# Side-chain swaps in a nanobody against ribonuclease VapC

The target is ribonuclease VapC from the Terrabacteria group: MIVDASALVCIIKGEPERAAILEVLLSAERADTGAPTLVETRLALRSLGLLGQASLNRLLDALQIGVVPFGAEHAERADEAHQLYGRGSGHPAGLNYGDCMAYAVASVEGRRLLFKGNDFIHIDIESAL

The starting binder is a nanobody of 118 residues: EVQLVESGGGLVQPGGSLTLSCAASGFTFSDNVMAWYRQAPGKKRELVAAIGTEGSTKYMDSVKGRFTISRDNAKNSVYLQMNSLRAEDTAVYYCARDIEKFIWEFSWGQGTLVTVSS

Folding the sequences together gives this model.
Amino acid sequence: MIVDASALVCIIKGEPERAAILEVLLSAERADTGAPTLVETRLALRSLGLLGQASLNRLLDALQIGVVPFGAEHAERADEAHQLYGRGSGHPAGLNYGDCMAYAVASVEGRRLLFKGNDFIHIDIESAL
Amino acid sequence: EVQLVESGGGLVQPGGSLTLSCAASGFTFSDNVMAWYRQAPGKKRELVAAIGTEGSTKYMDSVKGRFTISRDNAKNSVYLQMNSLRAEDTAVYYCARDIEKFIWEFSWGQGTLVTVSS
Repeated sequence: MIVDASALVCIIKGEPERAAILEVLLSAERADTGAPTLVETRLALRSLGLLGQASLNRLLDALQIGVVPFGAEHAERADEAHQLYGRGSGHPAGLNYGDCMAYAVASVEGRRLLFKGNDFIHIDIESAL
Repeated sequence: EVQLVESGGGLVQPGGSLTLSCAASGFTFSDNVMAWYRQAPGKKRELVAAIGTEGSTKYMDSVKGRFTISRDNAKNSVYLQMNSLRAEDTAVYYCARDIEKFIWEFSWGQGTLVTVSS
């Protein structure tokens, strides 16, 4: 499965969905996150300072979550996703920049997406929850 | 005070079996993800198995099908059943708990030595 920033932040910050997301991650044979998603997650955790960054690194290591390189095919798919589902497209999903990156990785790699919230429920990606 | 006490380590022949136990106290055991880590001499500490609060499990690839993690919330205990042991499984095994709230961090027991040798 591909892990969105919303799921990683949920675990680190102890949000209400933490336990459900951890159960999915623990049951998965393979979990990875896209390289742009890793950046987005680090930015979202900046308010926790060095402890937030260290916690993310420990989580990735402990659950053996790998990083998928983001290449030209991912970039093209992300652009297409933004045109179809992005803010200003008229589509109810209203995907932001980071959502389009996570979608592109999951779509190109042919893998389900683990996320928190409603951003991806209206589009053609299979939820891992 | 939080305590994690490992037991069940020892010397075993290749192909043998051991059961490791970890007795936990000083925290709400049922609310914590629990794990077994190991550290061989000169190597980094690595995750062996983890078990969630609802019973989902994760194993490192080299132990899948051979090791089983389990928990007993009534006894505040986590177990590691190790079957078909190999020389490369020789390590100090540590019980670990996830520290909740605004940080992902494990706290550790003292460890129990497993030696697989003919």

Residues are numbered sequentially along each chain, without an antibody numbering scheme. All structures and binding effects here are computed rather than measured.

The site is largely helical. The binder's CDR2 loop hydrogen-bonds to target Glu23 and lies against target Leu26 and Leu63. In CDR3, Asp98 forms a salt bridge with target Arg18, while Trp104 meets a patch that includes target Ile11, Leu22 and Leu59. Each variant is made from the best design so far, called the reference, and compared with it.

## S56T

Binder Ser56 rests against target Glu23 and hydrogen-bonds to it through both backbone and hydroxyl. The S56T variant is expected to bind far more weakly than the reference. No reliable pose emerges. Threonine keeps the hydroxyl, so its extra methyl group may crowd a closely fitted set of hydrogen bonds.

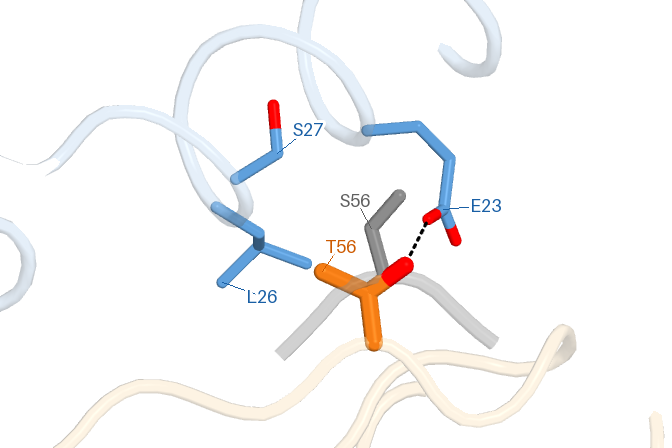
S56T is shown with the old side chain in gray, the new one in orange, and target Glu23, Leu26 and Ser27 in blue. These views use one predicted model apiece and draw its polar contacts as dashes; a bond that most other predictions lack is treated as absent in the text.

## S56G

Glycine removes the same serine's side chain, including the hydroxyl that bonds to target Glu23. S56G is predicted to leave the binder's hold looser, and its placement is uncertain. The penalty is milder than threonine's, perhaps because glycine gives up hydrogen bonds without adding bulk. Ser56 stays.

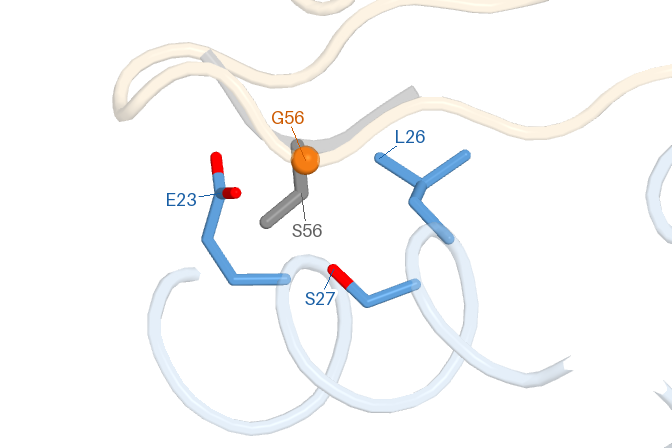
S56G is shown with target Glu23, Leu26 and Ser27.

## Y59F

Binder Tyr59, in CDR2, has no steady contact with the target, and phenylalanine removes only its hydroxyl. The computed effect of Y59F on binding is about neutral. The new ring grazes target Gln64, and binder Leu47 gains contact with target Ala62, but neither seems to count for much. The reference keeps tyrosine.

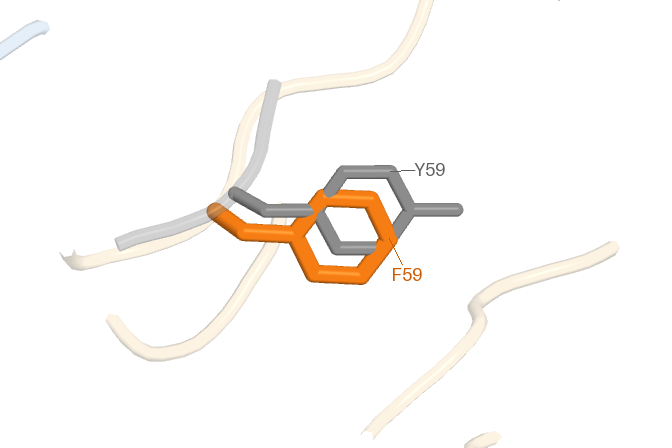
Y59F is shown with no target residue near enough to draw.

## K58F

Binder Lys58, also in CDR2, lies against target Leu26 and Leu63. The K58F variant is expected to bind more strongly, and it becomes the reference.

Phe58 keeps both leucine contacts and adds target Ala62 and Gln64. A flat, nonpolar ring probably suits this hydrophobic surface better than a flexible, charged chain. The pose also shifts: binder Leu47 meets target Ala62, while binder Trp104 loses its packing with target Ile11 and Leu22 and its backbone hydrogen bond to target Ser55. A single swap can thus rearrange contacts in another loop.

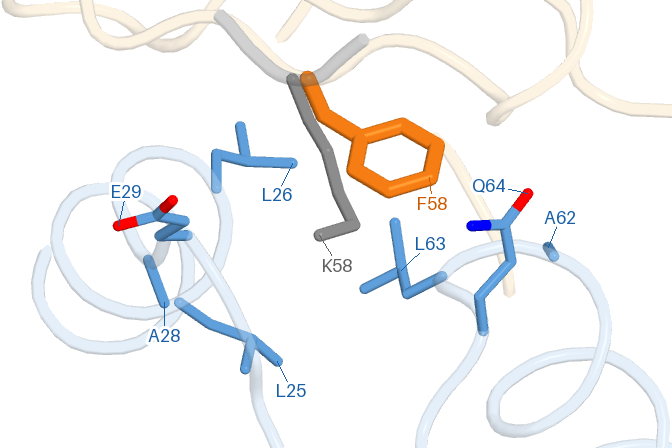
K58F is shown among target Leu25, Leu26, Ala28, Glu29, Ala62, Leu63 and Gln64.

## F58Y

Tyrosine adds a hydroxyl to the binder ring that touches target Leu26, Ala62, Leu63 and Gln64. F58Y leaves the modelled hold much looser, with no dependable pose. The hydroxyl may lack room or a polar partner among the leucines, so Phe58 is retained.

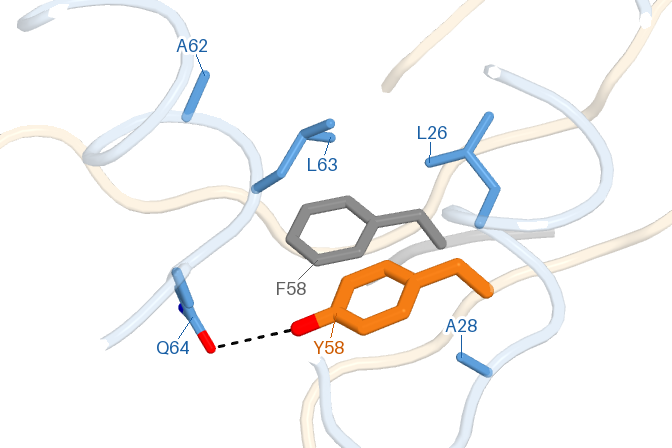
F58Y is shown with target Leu26, Ala28, Ala62, Leu63 and Gln64.

## S56N

In the current reference, binder Ser56 touches target Ser27 as well as bonding to Glu23. The predicted effect of S56N is a large reduction in binding. The variant cannot be placed with confidence. Asparagine is polar but larger, and together with threonine and glycine it suggests that this position needs both small size and a hydroxyl.

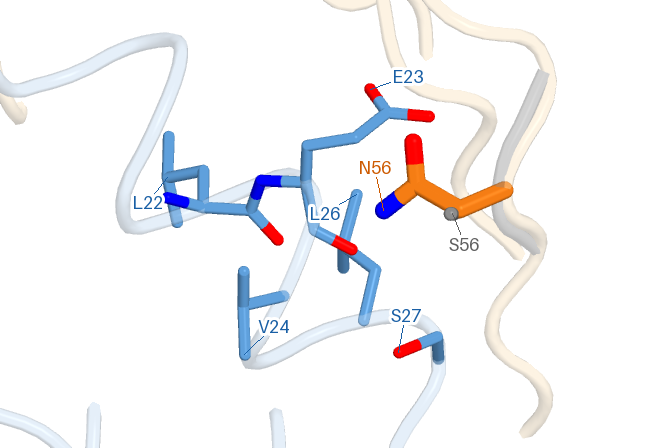
S56N is laid onto the reference pose beside target Leu22, Glu23, Val24, Leu26 and Ser27.

## T53D

Binder Thr53, in CDR2, hydrogen-bonds through its backbone to target Glu23. The T53D variant is predicted to show far weaker binding, and it is set aside. No trustworthy pose is available, but repulsion between the new carboxylate and Glu23 is a plausible cause. A side chain can matter even where the backbone makes the contact.

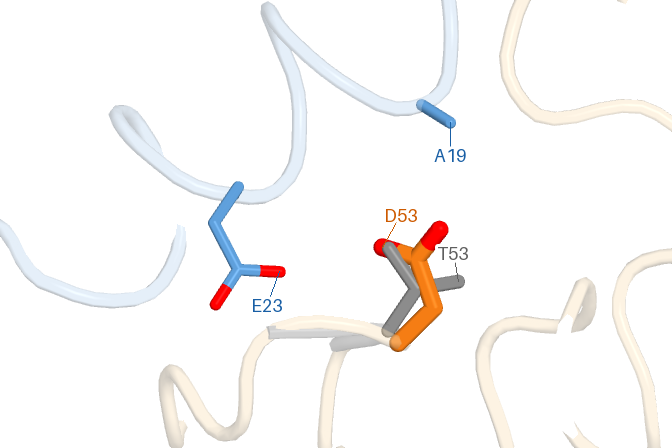
T53D is laid onto the reference pose beside target Ala19 and Glu23.

## F58V

Valine puts a short, branched side chain where binder Phe58 spans target Leu26, Ala62, Leu63 and Gln64. F58V is expected to loosen the hold greatly, and it yields no settled pose. Hydrophobicity alone appears insufficient: valine probably lacks the reach that lysine and phenylalanine share. Phe58 stays.

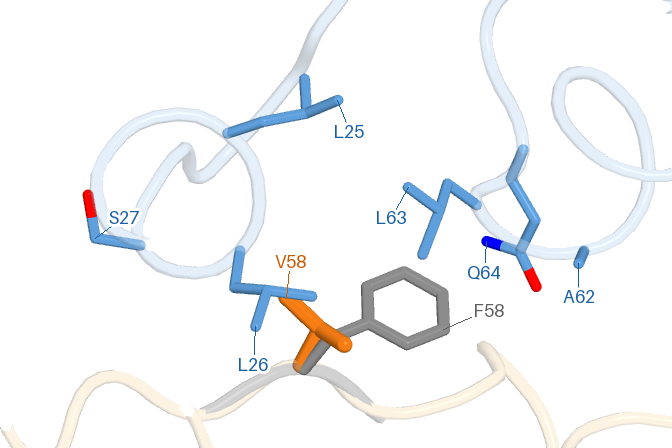
F58V is laid onto the reference pose among target Leu25, Leu26, Ser27, Ala62, Leu63 and Gln64.

## I99P

Binder Ile99, in CDR3, contacts target Leu22 and Leu63, and its backbone hydrogen-bonds to target Arg18. The computed effect of I99P is a steep drop in binding, so isoleucine is kept. The new contacts are uncertain. Proline offers less nonpolar reach and restricts the backbone, which may pull the loop out of position.

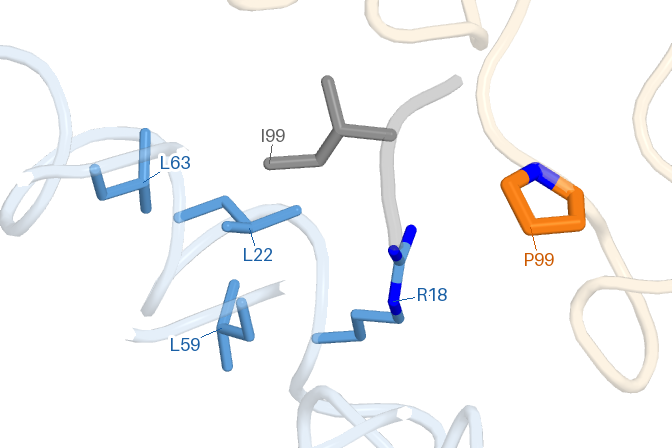
I99P is laid onto the reference pose with target Arg18, Leu22, Leu59 and Leu63.

## T57A

Binder Thr57, between Ser56 and Phe58, only brushes target Leu26 and Ser27. The T57A variant is predicted to bind more strongly and becomes the reference, now K58F/T57A. Alanine makes the same faint contacts, while binder Ile103 comes to rest on target Leu51. The local contacts do not explain the gain, though an effect on loop shape is possible.

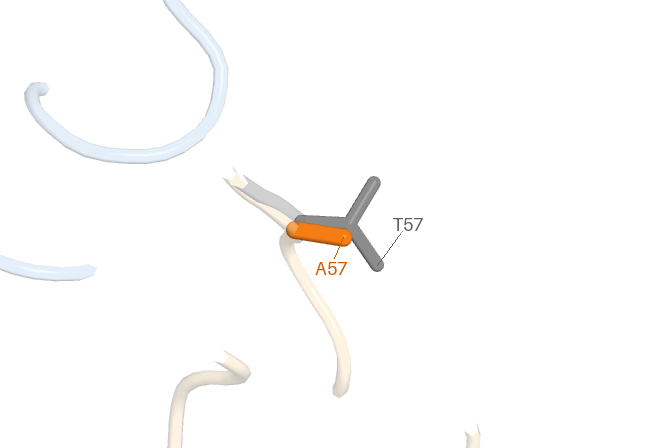
T57A is shown with no target residue close enough to draw.

## W104F

Binder Trp104 now lies against target Leu59, and phenylalanine offers a smaller ring. W104F leaves the predicted hold about as it was. Phe104 has no persistent target contact, which suggests that the Leu59 contact contributes little in this pose. The reference keeps tryptophan.

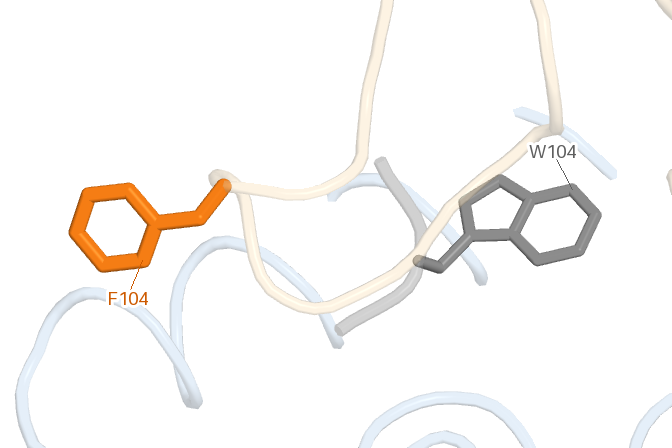
W104F is shown with the old binder laid onto the new pose and no target residue in drawing range.

## A57G

Glycine removes the methyl group of binder Ala57, a residue that lightly touches target Leu26 and Ser27. The modelled effect of A57G is a large loss of binding, and no convincing pose results. Glycine may make the backbone between Ser56 and Phe58 too flexible. Alanine, which stays, could restrain it without threonine's branching.

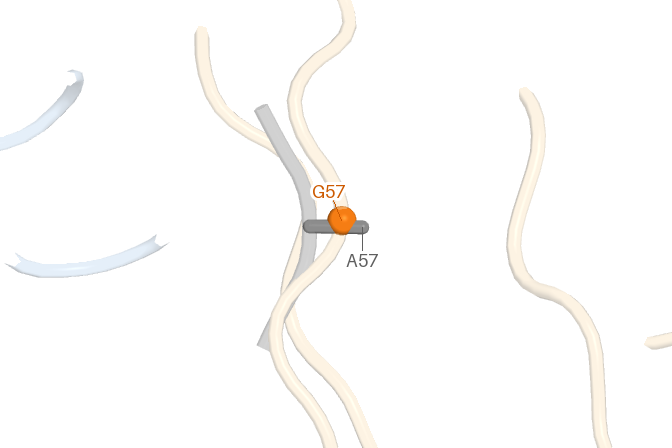
A57G is laid onto the reference pose, with no target residue near enough to draw.

## K101T

Binder Lys101, in CDR3, shares a backbone-to-backbone hydrogen bond with Gly14 in a target loop. The K101T variant is expected to bind more strongly, and the swap joins the reference. The backbone of Thr101 bonds instead to Ser55 in a target helix. Binder Ile103 gains contact with target Leu48, and binder Trp104 with target Arg18. The benefit probably comes from a reseating of CDR3.

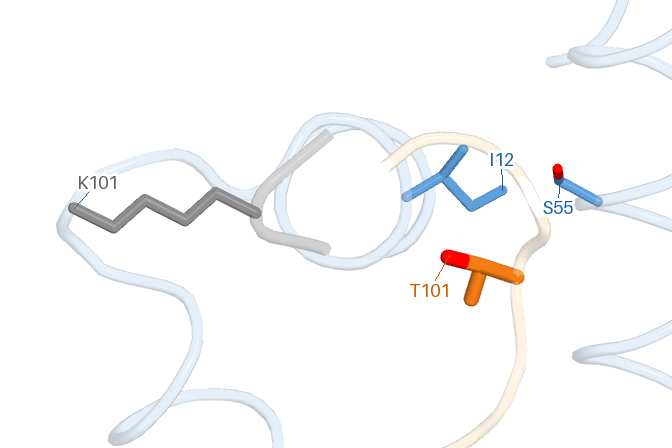
K101T is shown with target Ile12 and Ser55, the old binder laid onto the new pose.

## G52Y

Binder Gly52, in CDR2, makes only glancing contact with target Glu23 and Leu26. G52Y leaves the computed hold far looser, without a well-defined pose. A bulky ring likely has no room here and could push the loop away from Glu23. Glycine is retained.

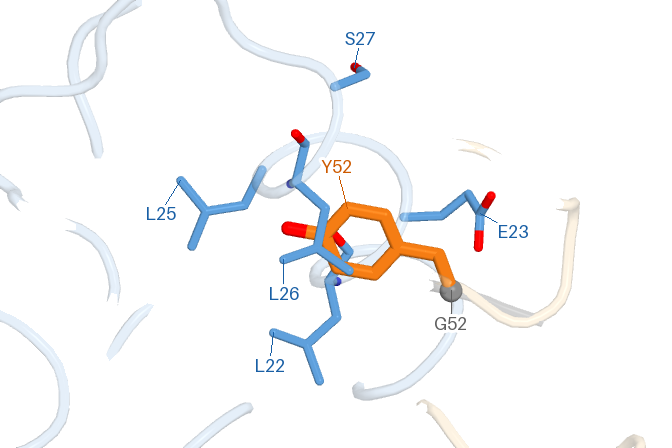
G52Y is laid onto the reference pose among target Leu22, Glu23, Leu25, Leu26 and Ser27.

## E54G

Binder Glu54 leans on target Glu23 and makes a backbone hydrogen bond to it. The predicted effect of E54G is roughly neutral, and the reference is unchanged. Glycine loses the packing but preserves the hydrogen bond, so the backbone seems to be the useful part.

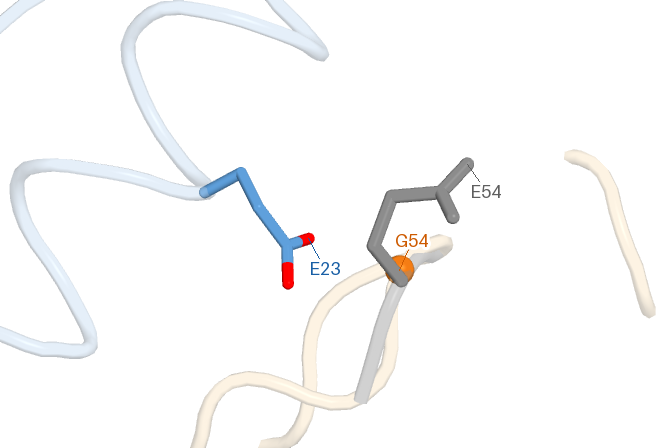
E54G is shown beside target Glu23.

## K58F/T57A/K101T

The best design overall carries K58F/T57A/K101T: EVQLVESGGGLVQPGGSLTLSCAASGFTFSDNVMAWYRQAPGKKRELVAAIGTEGSAFYMDSVKGRFTISRDNAKNSVYLQMNSLRAEDTAVYYCARDIETFIWEFSWGQGTLVTVSS

It is predicted to bind far better than the starting design, although confidence in its modelled interface is only moderate.

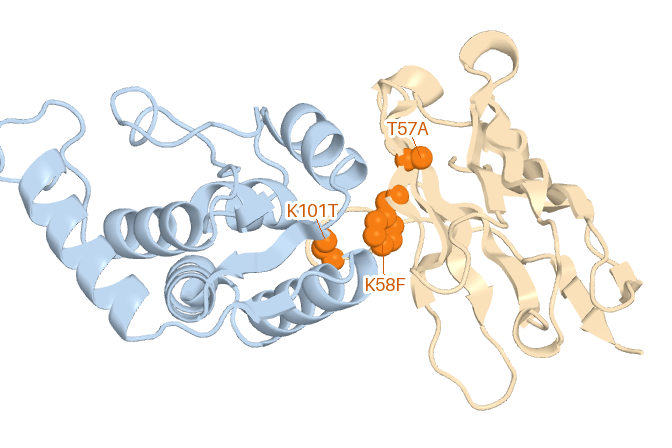
The final complex is shown with the target in pale blue, the binder in pale orange, and the side chains changed by K58F/T57A/K101T as orange spheres.

## What VapC asks of a binder

The predictions favor a compact CDR2 that hydrogen-bonds to target Glu23 through the backbone of residues 53 to 56 and the hydroxyl of Ser56. Among the residues tried, glycine is preferred at binder position 52, threonine at 53, serine at 56 and alanine at 57. Position 58 does best with a nonpolar aromatic ring spanning target Leu26, Ala62, Leu63 and Gln64.

In CDR3, the predictions favor isoleucine at 99, against target Leu63, and threonine at 101. The final model also pairs binder Asp98 and Glu100 with target Arg18 and Arg58, respectively, and sets binder Ile103 against target Leu48 and Leu51, although no swap tests these contacts.

Binder positions 54, 59 and 104 each tolerate the swap tried. The changes predicted to harm binding are bulk at 52, negative charge at 53, a larger or missing side chain at 56, glycine at 57, a hydroxyl-bearing ring or short side chain at 58, and proline at 99.